A phenylalanine sits among the strands of this site, with tyrosines and polar side chains around it. It belongs to the target, a lipocalin-like domain-containing protein from Flavobacteriaceae.

Target sequence: MKKLLLLLLTTFSLSCCNKDDDNPQTLPPATQTGAGTFACYVNGKPFIDNSGGFFNCFYQLVDGEYYFSIGGNDEDILPQNIYIQTQKRTISEGETLIFNEIADGNANAGAGFTLSITENYQSYTNTIYSGQLIITKLDFADNIVSGTFSFDILHPVTGEIIQIRDGRFDTIFTQ

Starting minibinder, 79 residues: MKKKKLSKEGHELFKDLVKQLMDENKELLKELKINPNEVFFAMDLHQAEMKKAGKDDPEEVYEEFKKLFEKMIEERKKQ

Here is the predicted structure of the unmutated complex.
Amino acid sequence: MKKLLLLLLTTFSLSCCNKDDDNPQTLPPATQTGAGTFACYVNGKPFIDNSGGFFNCFYQLVDGEYYFSIGGNDEDILPQNIYIQTQKRTISEGETLIFNEIADGNANAGAGFTLSITENYQSYTNTIYSGQLIITKLDFADNIVSGTFSFDILHPVTGEIIQIRDGRFDTIFTQ
Amino acid sequence: MKKKKLSKEGHELFKDLVKQLMDENKELLKELKINPNEVFFAMDLHQAEMKKAGKDDPEEVYEEFKKLFEKMIEERKKQ
């Protein structure tokens, strides 16, 4: 019985090892440990940050006002950058924020589309194409922030709806 | 022959240099209504580009970023 169970566990491990071959059909888990993850689905296709530790997360007091900013980068998909920000607004653990247009007191989300070295476009949430952010952890002792998100934006050139779904991040913020 | 990237210490130095640049230009950024989040976003894109170029010297990465920052300012002045 124990050897049969061990055999079954080893076969599952072999399957997991094959999936470690960077097959992005599933997202990294929504953890709260500072794991350095940023991921979502973009119109059903995986977006997984592959910057190799170069994505930044800031939660800073600048000239008396608070700014939260996180951006994930995936070189293999359009948009190549997805970001979430608050402008002159604190965040709190357990808070749900509604994405809106870029303005003082708001949360916003968006995406960057690099079509060439000289052609960069951005698209943002607004009152019509919107979504939400949930801050699942905010720990100043270890500087850990985690959250989940979803939102809609328009493609900056074609005007087609881009649906960002099942978003998650878990990282160390710079204060 | 992997692409080189900033070390942890180099990344911290780059971030410190950009924060100093923002502080030195605080009143200009305020006058032009350039949001700190625009600068943070530009840092992310720039770091990705420097990694592709194999740049691992934080002072070189910063000097190239400073050019991008100056372009951001010039573009805002046209608005």
């Amino acid at each position: 019985m124990k050897k049969l169970l061990l055999l079954l566990l080893t076969t599952f491990s072999l399957s997991c090892c094959n999936k470690d071959d960077d097959n992005p059909q599933t997202l990294p888990p929504a953890t709260q440990t500072g794991a350095g993850t940023f991921a979502c689905y973009v119109n059903g296709k995986p977006f997984i940050d592959n910057s190799g530790g170069f994505f930044n997360c800031f939660y800073q007091l600048v000239d008396g006002e608070y700014y939260f900013s996180i951006g994930g980068n995936d070189e293999d998909i359009l948009p190549q950058n997805i970001y979430i920000q608050t402008q002159k607004r604190t965040i709190s653990e357990g808070e749900t924020l509604i994405f809106n247009e870029i303005a003082d007191g708001n949360a916003n989300a968006g995406a960057g589309f690099t079509l060439s070295i000289t052609e960069n476009y951005q698209s943002y949430t607004n009152t019509i194409y919107s979504g939400q952010l949930i801050i699942t952890k905010l720990d100043f002792a270890d500087n850990i922030v985690s959250g989940t998100f979803s939102f809609d934006i328009l493609h900056p050139v074609t005007g087609e709806i881009i649906q960002i779904r099942d978003g998650r991040f878990d990282t160390i913020f710079t204060q | 022959m992997k692409k080189k990237k900033l070390s942890k210490e180099g990344h911290e130095l780059f971030k410190d240099l950009v924060k100093q640049l923002m502080d030195e230009n605080k009143e200009l950024l305020k006058e032009l209504k350039i949001n700190p989040n625009e600068v943070f976003f530009a840092m992310d894109l720039h770091q990705a580009e420097m990694k592709k170029a194999g740049k691992d010297d934080p002072e070189e990465v910063y000097e190239e970023f400073k050019k991008l920052f100056e372009k951001m300012i010039e573009e805002r002045k046209k608005q």

The binder meets that phenylalanine, F58, and its neighbours mainly through helices 1 and 2. All structures here are computed rather than measured, so every effect on binding is a prediction. Each mutant is compared with the parent sequence, the best design up to that point.

## Mutant 1

Q: With K to R at position 26 and K to Q at position 51, is the binder a weaker or stronger partner?

A: Stronger, by prediction. In helix 2, Q51 rests against target S51, which the lysine only brushed. In helix 1, R26 has no steady partner. The new packing may help, but neither mutation is tested alone. Both are carried forward.

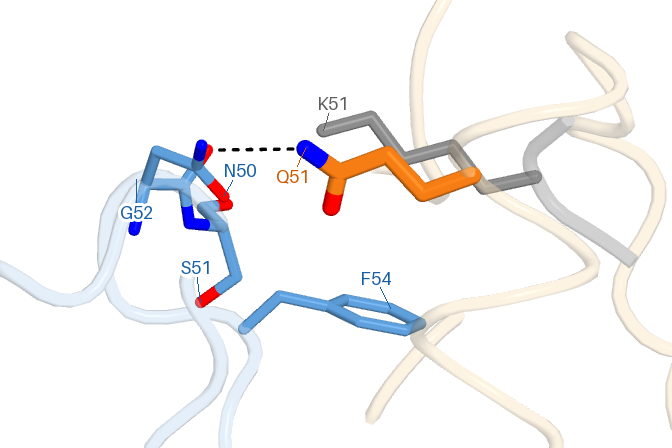
K to Q at position 51, old side chain gray and new orange, with target N50, S51 and F54 in blue. In every panel, a dashed line is a polar contact in that particular model; the text goes by what most predictions agree on, which may be fewer bonds.

## Mutant 2

Q: Do F to W at position 40, F to L at position 41 and K to R at position 52 favour binding or disfavour it?

A: They favour it greatly, the model says. Along helix 2, W40 keeps target F58 and S69 and adds packing and a hydrogen bond with Q60. L41 keeps target Y83 but loses Q122. R52, replacing an unengaged lysine, reaches target E75 and hydrogen-bonds to T114. Together these gains seem to outweigh a lost salt bridge between binder K30 and target D63. All three join the parent sequence.

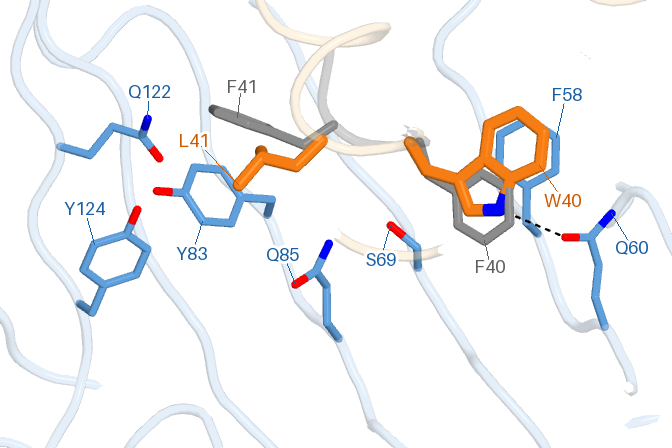
F to W at position 40 and F to L at position 41, with target F58, Q60, S69 and Y83.

## Mutant 3

Q: Do K to L at position 15 and D to A at position 44 weaken the interaction?

A: Yes, the predicted interaction weakens sharply. Binder K15, in helix 1, lies against target F58 and hydrogen-bonds to T174, while D44, in helix 2, bonds to target N56. Nonpolar side chains can make neither bond, which may be why the binder shifts. The parent sequence stays.

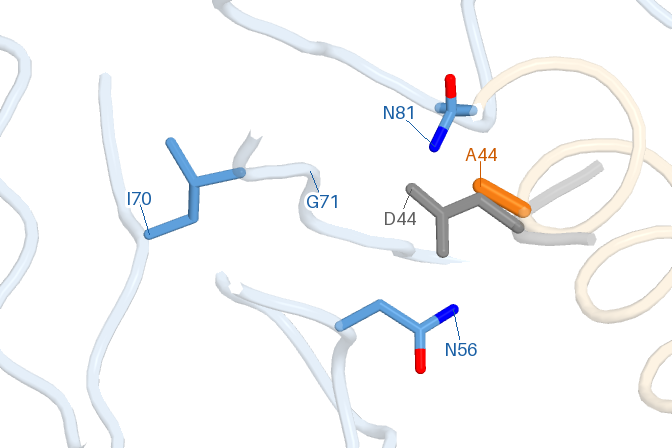
D to A at position 44, with target N56 and N81.

## Mutant 4

Q: What do R to Y at position 26 and R to H at position 52 do to affinity?

A: They reduce the computed affinity. Y26 gains a hydrogen bond to target D63, but H52 loses arginine's contacts with target E75 and T114, perhaps for lack of reach. Binder H11 also lets go of target G53. Neither mutation is kept.

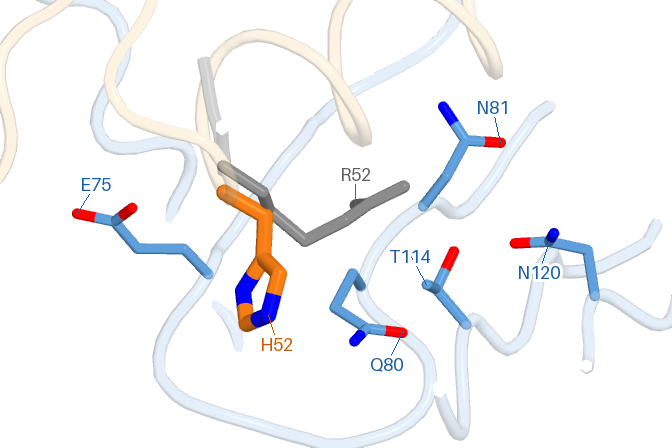
R to H at position 52, with target E75 and T114.

## Mutant 5

Q: Given K to L at position 19, would the binder hold the target more firmly?

A: Yes, more firmly, as modelled. This helix 1 position leaves target T174 and the Q175 backbone to settle against F58. Binder W40 gains target Y67 and gives up its hydrogen bond to Q60. Covering aromatic surface seems worth more here than the lost polar contacts. L19 enters the parent sequence.

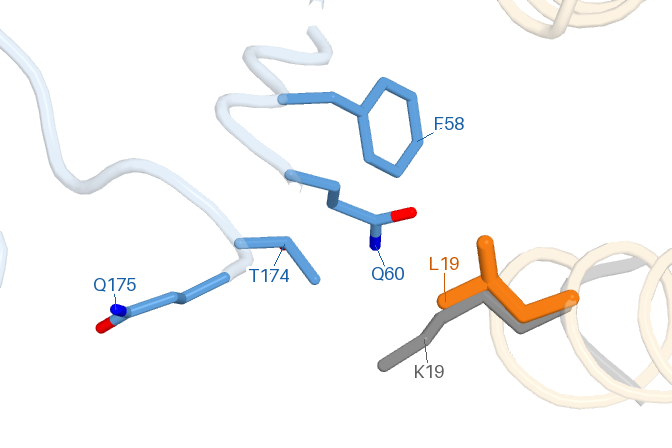
K to L at position 19, with target F58, T174 and Q175.

## Mutant 6

Q: Would a mutant with L to W at position 45 bind less well than the parent sequence?

A: No, it is expected to bind about as well. The helix 2 leucine touches target N81, whereas tryptophan spreads from T114 to T118 and hydrogen-bonds to the L115 backbone. Binder R52 moves its bond from target T114 to Q80. The wider contact brings no evident benefit, and L45 stays.

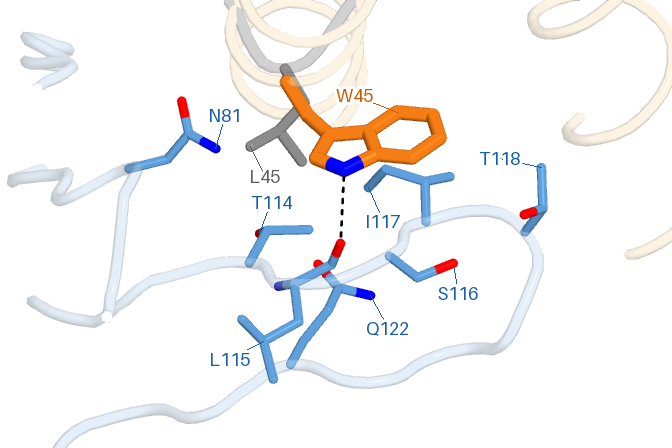
L to W at position 45, with target N81 and T114 through T118.

## Mutant 7

Q: Does Q to N at position 51 make a weaker or stronger partner?

A: Apparently neither, by prediction. The shorter amide loses hydrogen bonds to target E75 and the N50 backbone, and binder Q47 loses its bond to target N56. These bonds seem to add little, possibly because water can replace them. Q51 remains.

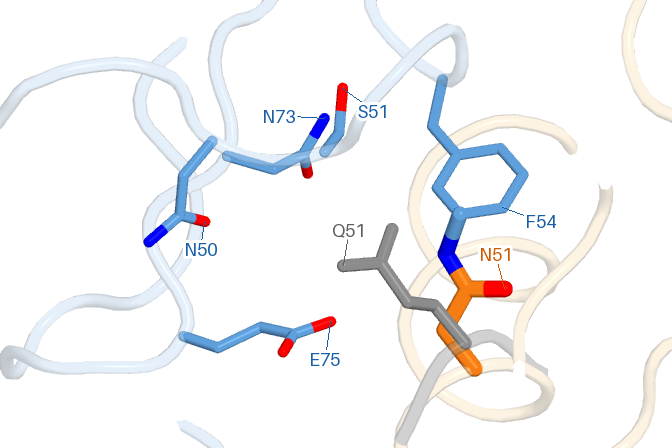
Q to N at position 51, with target N50 and E75.

## Mutant 8

Q: Does D to N at position 44 favour binding or disfavour it?

A: Neither, the model suggests. Both side chains hydrogen-bond to target N56, so the negative charge appears dispensable. The parent sequence keeps D44.

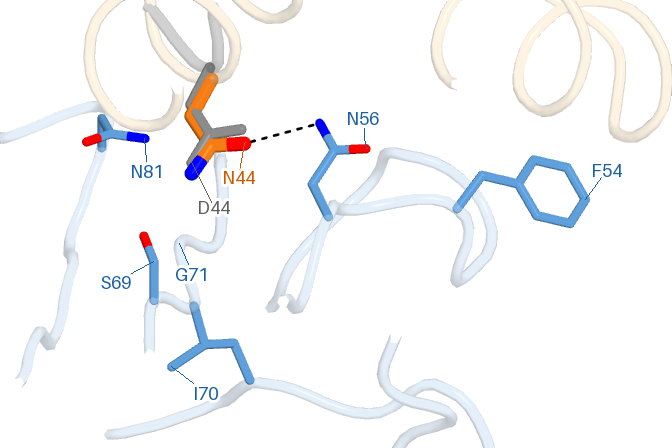
D to N at position 44, with target N56, S69 and N81.

## Mutant 9

Q: Do L to I at position 19, M to H at position 43 and Q to N at position 47 weaken the interaction?

A: Yes, the computed loss is large. Positions 19 and 43 both leave target F58. H43 bonds to target N56 instead, while binder H11 loses that partner, and N47 lacks glutamine's bonds to target N56 and the F54 backbone. Uncovering F58 is a plausible cause, though the three effects cannot be separated. None is kept.

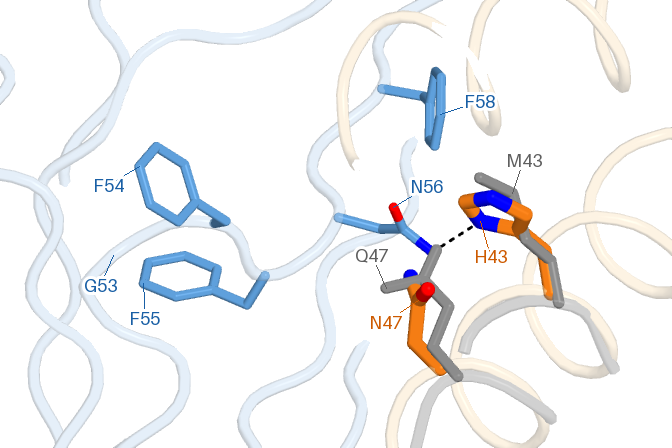
M to H at position 43 and Q to N at position 47, with target F54, N56 and F58.

## Mutant 10

Q: What happens to affinity with N to S at position 35, Q to N at position 51 and K to E at position 71?

A: Predicted affinity is about unchanged. In a binder loop, S35 only grazes target Y67, where asparagine sits snugly. N51 again drops glutamine's hydrogen bonds, and position 71, in helix 3, has no lasting target contact either way. The parent sequence stands.

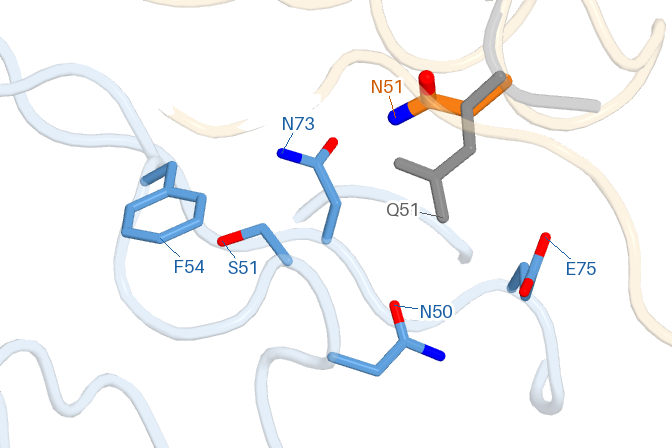
Q to N at position 51, with target N50, S51 and E75.

## Mutant 11

Q: With H to R at position 11, K to R at position 15 and A to E at position 48, would the binder hold on more firmly?

A: No, far less firmly in the model, and it sits differently. In helix 1, R11 loses histidine's contacts with target F54 and N56, and position 15 moves from target F58 and T174 to Q122 and Y124. E48, replacing a scarcely engaged alanine, forms a salt bridge with target K88 but lies near the like-charged D104. The original arrangement may not accommodate these larger side chains together, and all are dropped.

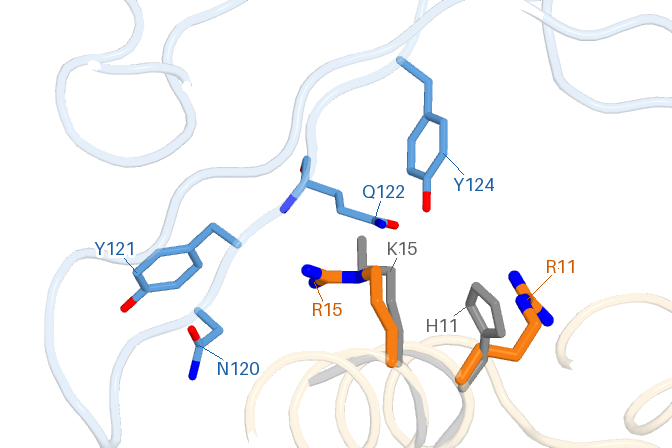
K to R at position 15 and H to R at position 11, the old binder overlaid on the new pose, with target Q122 and Y124.

## Mutant 12

Q: Would a mutant with N to Y at position 37 bind less well than the parent sequence?

A: Yes, much less well, by prediction. Early in helix 2, N37 fits against target Y67 and Q85 and makes backbone-mediated hydrogen bonds with Q85 and T86. Tyrosine touches target S69 and Q85 but makes neither bond, suggesting that the spot needs a compact polar group. N37 stays.

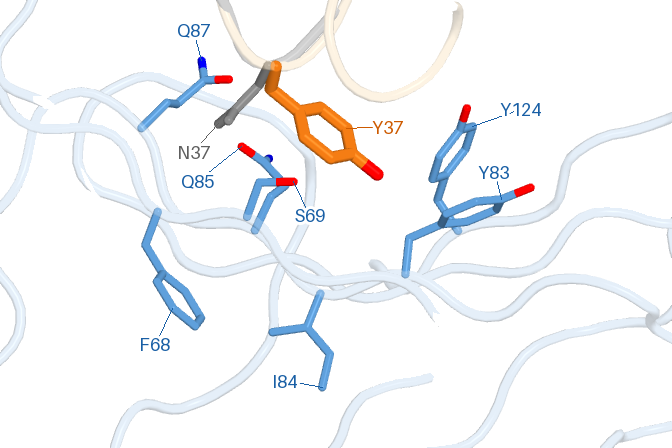
N to Y at position 37, with target S69, Y83 and Q85.

## Mutant 13

Q: Is the binder a weaker or stronger partner with P to Q at position 36?

A: Far weaker, it appears from the model. Both residues lie against target V62 and Y67, so the contacts do not explain it. Proline's rigid ring may help shape the start of helix 2. P36 is retained.

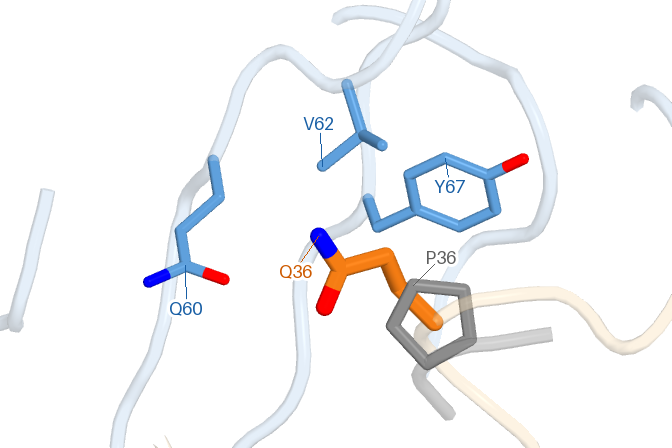
P to Q at position 36, with target Q60, V62 and Y67.

## Mutant 14

Q: Do R to M at position 26, W to S at position 40 and Q to F at position 47 favour binding or disfavour it?

A: They strongly disfavour predicted binding. S40 keeps target F58 but loses Q60, Y67 and S69. F47 trades hydrogen bonds for contact with target F54, and position 26 stays peripheral. Losing the large ring probably matters, although this mutant does not isolate it. The parent sequence is unchanged.

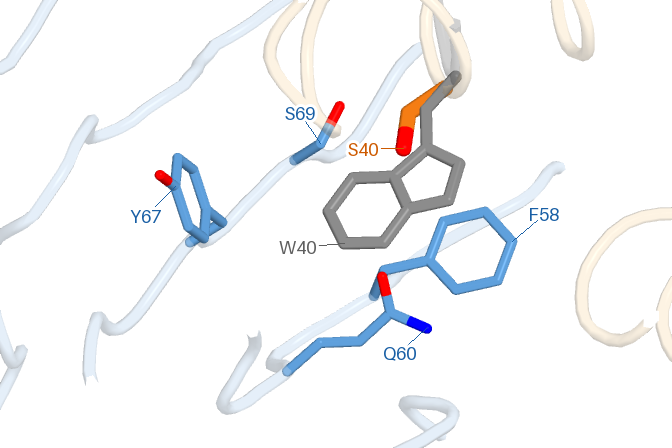
W to S at position 40, with target F58, Q60, Y67 and S69.

## Mutant 15

Q: Does K to R at position 5 weaken the interaction?

A: No, the modelled interaction is essentially unaffected. Lysine skims the target loop from N50 to G52, while arginine hydrogen-bonds to the N50 backbone. A bond between two possibly mobile loops may be worth little. K5 stays.

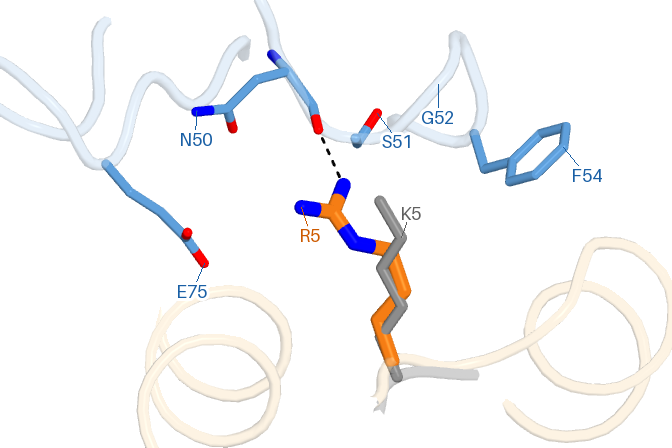
K to R at position 5, with target N50, S51 and G52.

## The resulting design

Mutant 5 is the best overall, predicted to bind far better than the start. It carries L19, R26, W40, L41, Q51 and R52.

Final sequence: MKKKKLSKEGHELFKDLVLQLMDENRELLKELKINPNEVWLAMDLHQAEMQRAGKDDPEEVYEEFKKLFEKMIEERKKQ

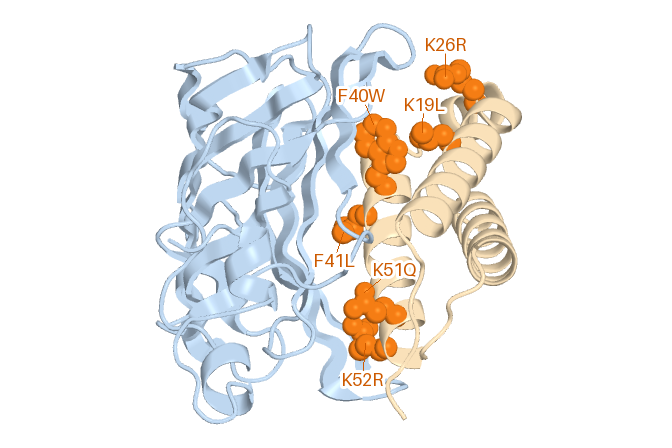
The final complex, target pale blue and binder pale orange, with side chains that differ from the start as orange spheres.

The predictions favour nonpolar cover for target F58, from leucine at binder position 19 and methionine at 43, beside a tryptophan at 40 that extends to target Q60, Y67 and S69. Helix 2 does best with proline at 36 and a compact, hydrogen-bonding asparagine at 37.

On the less direct evidence of combined mutations, they also favour polar partners for target N56 at binder positions 11, 44 and 47, with either D or N at 44. The same goes for lysine at 15 and for a long arginine at 52 reaching target E75 and T114. Binder positions 5, 35, 45, 51 and 71 tolerate the replacements tried.

The predictions argue against uncovering F58, shrinking position 40, putting a bulky ring at 37 or replacing the proline, and they do not reliably reward extra contacts at the rim.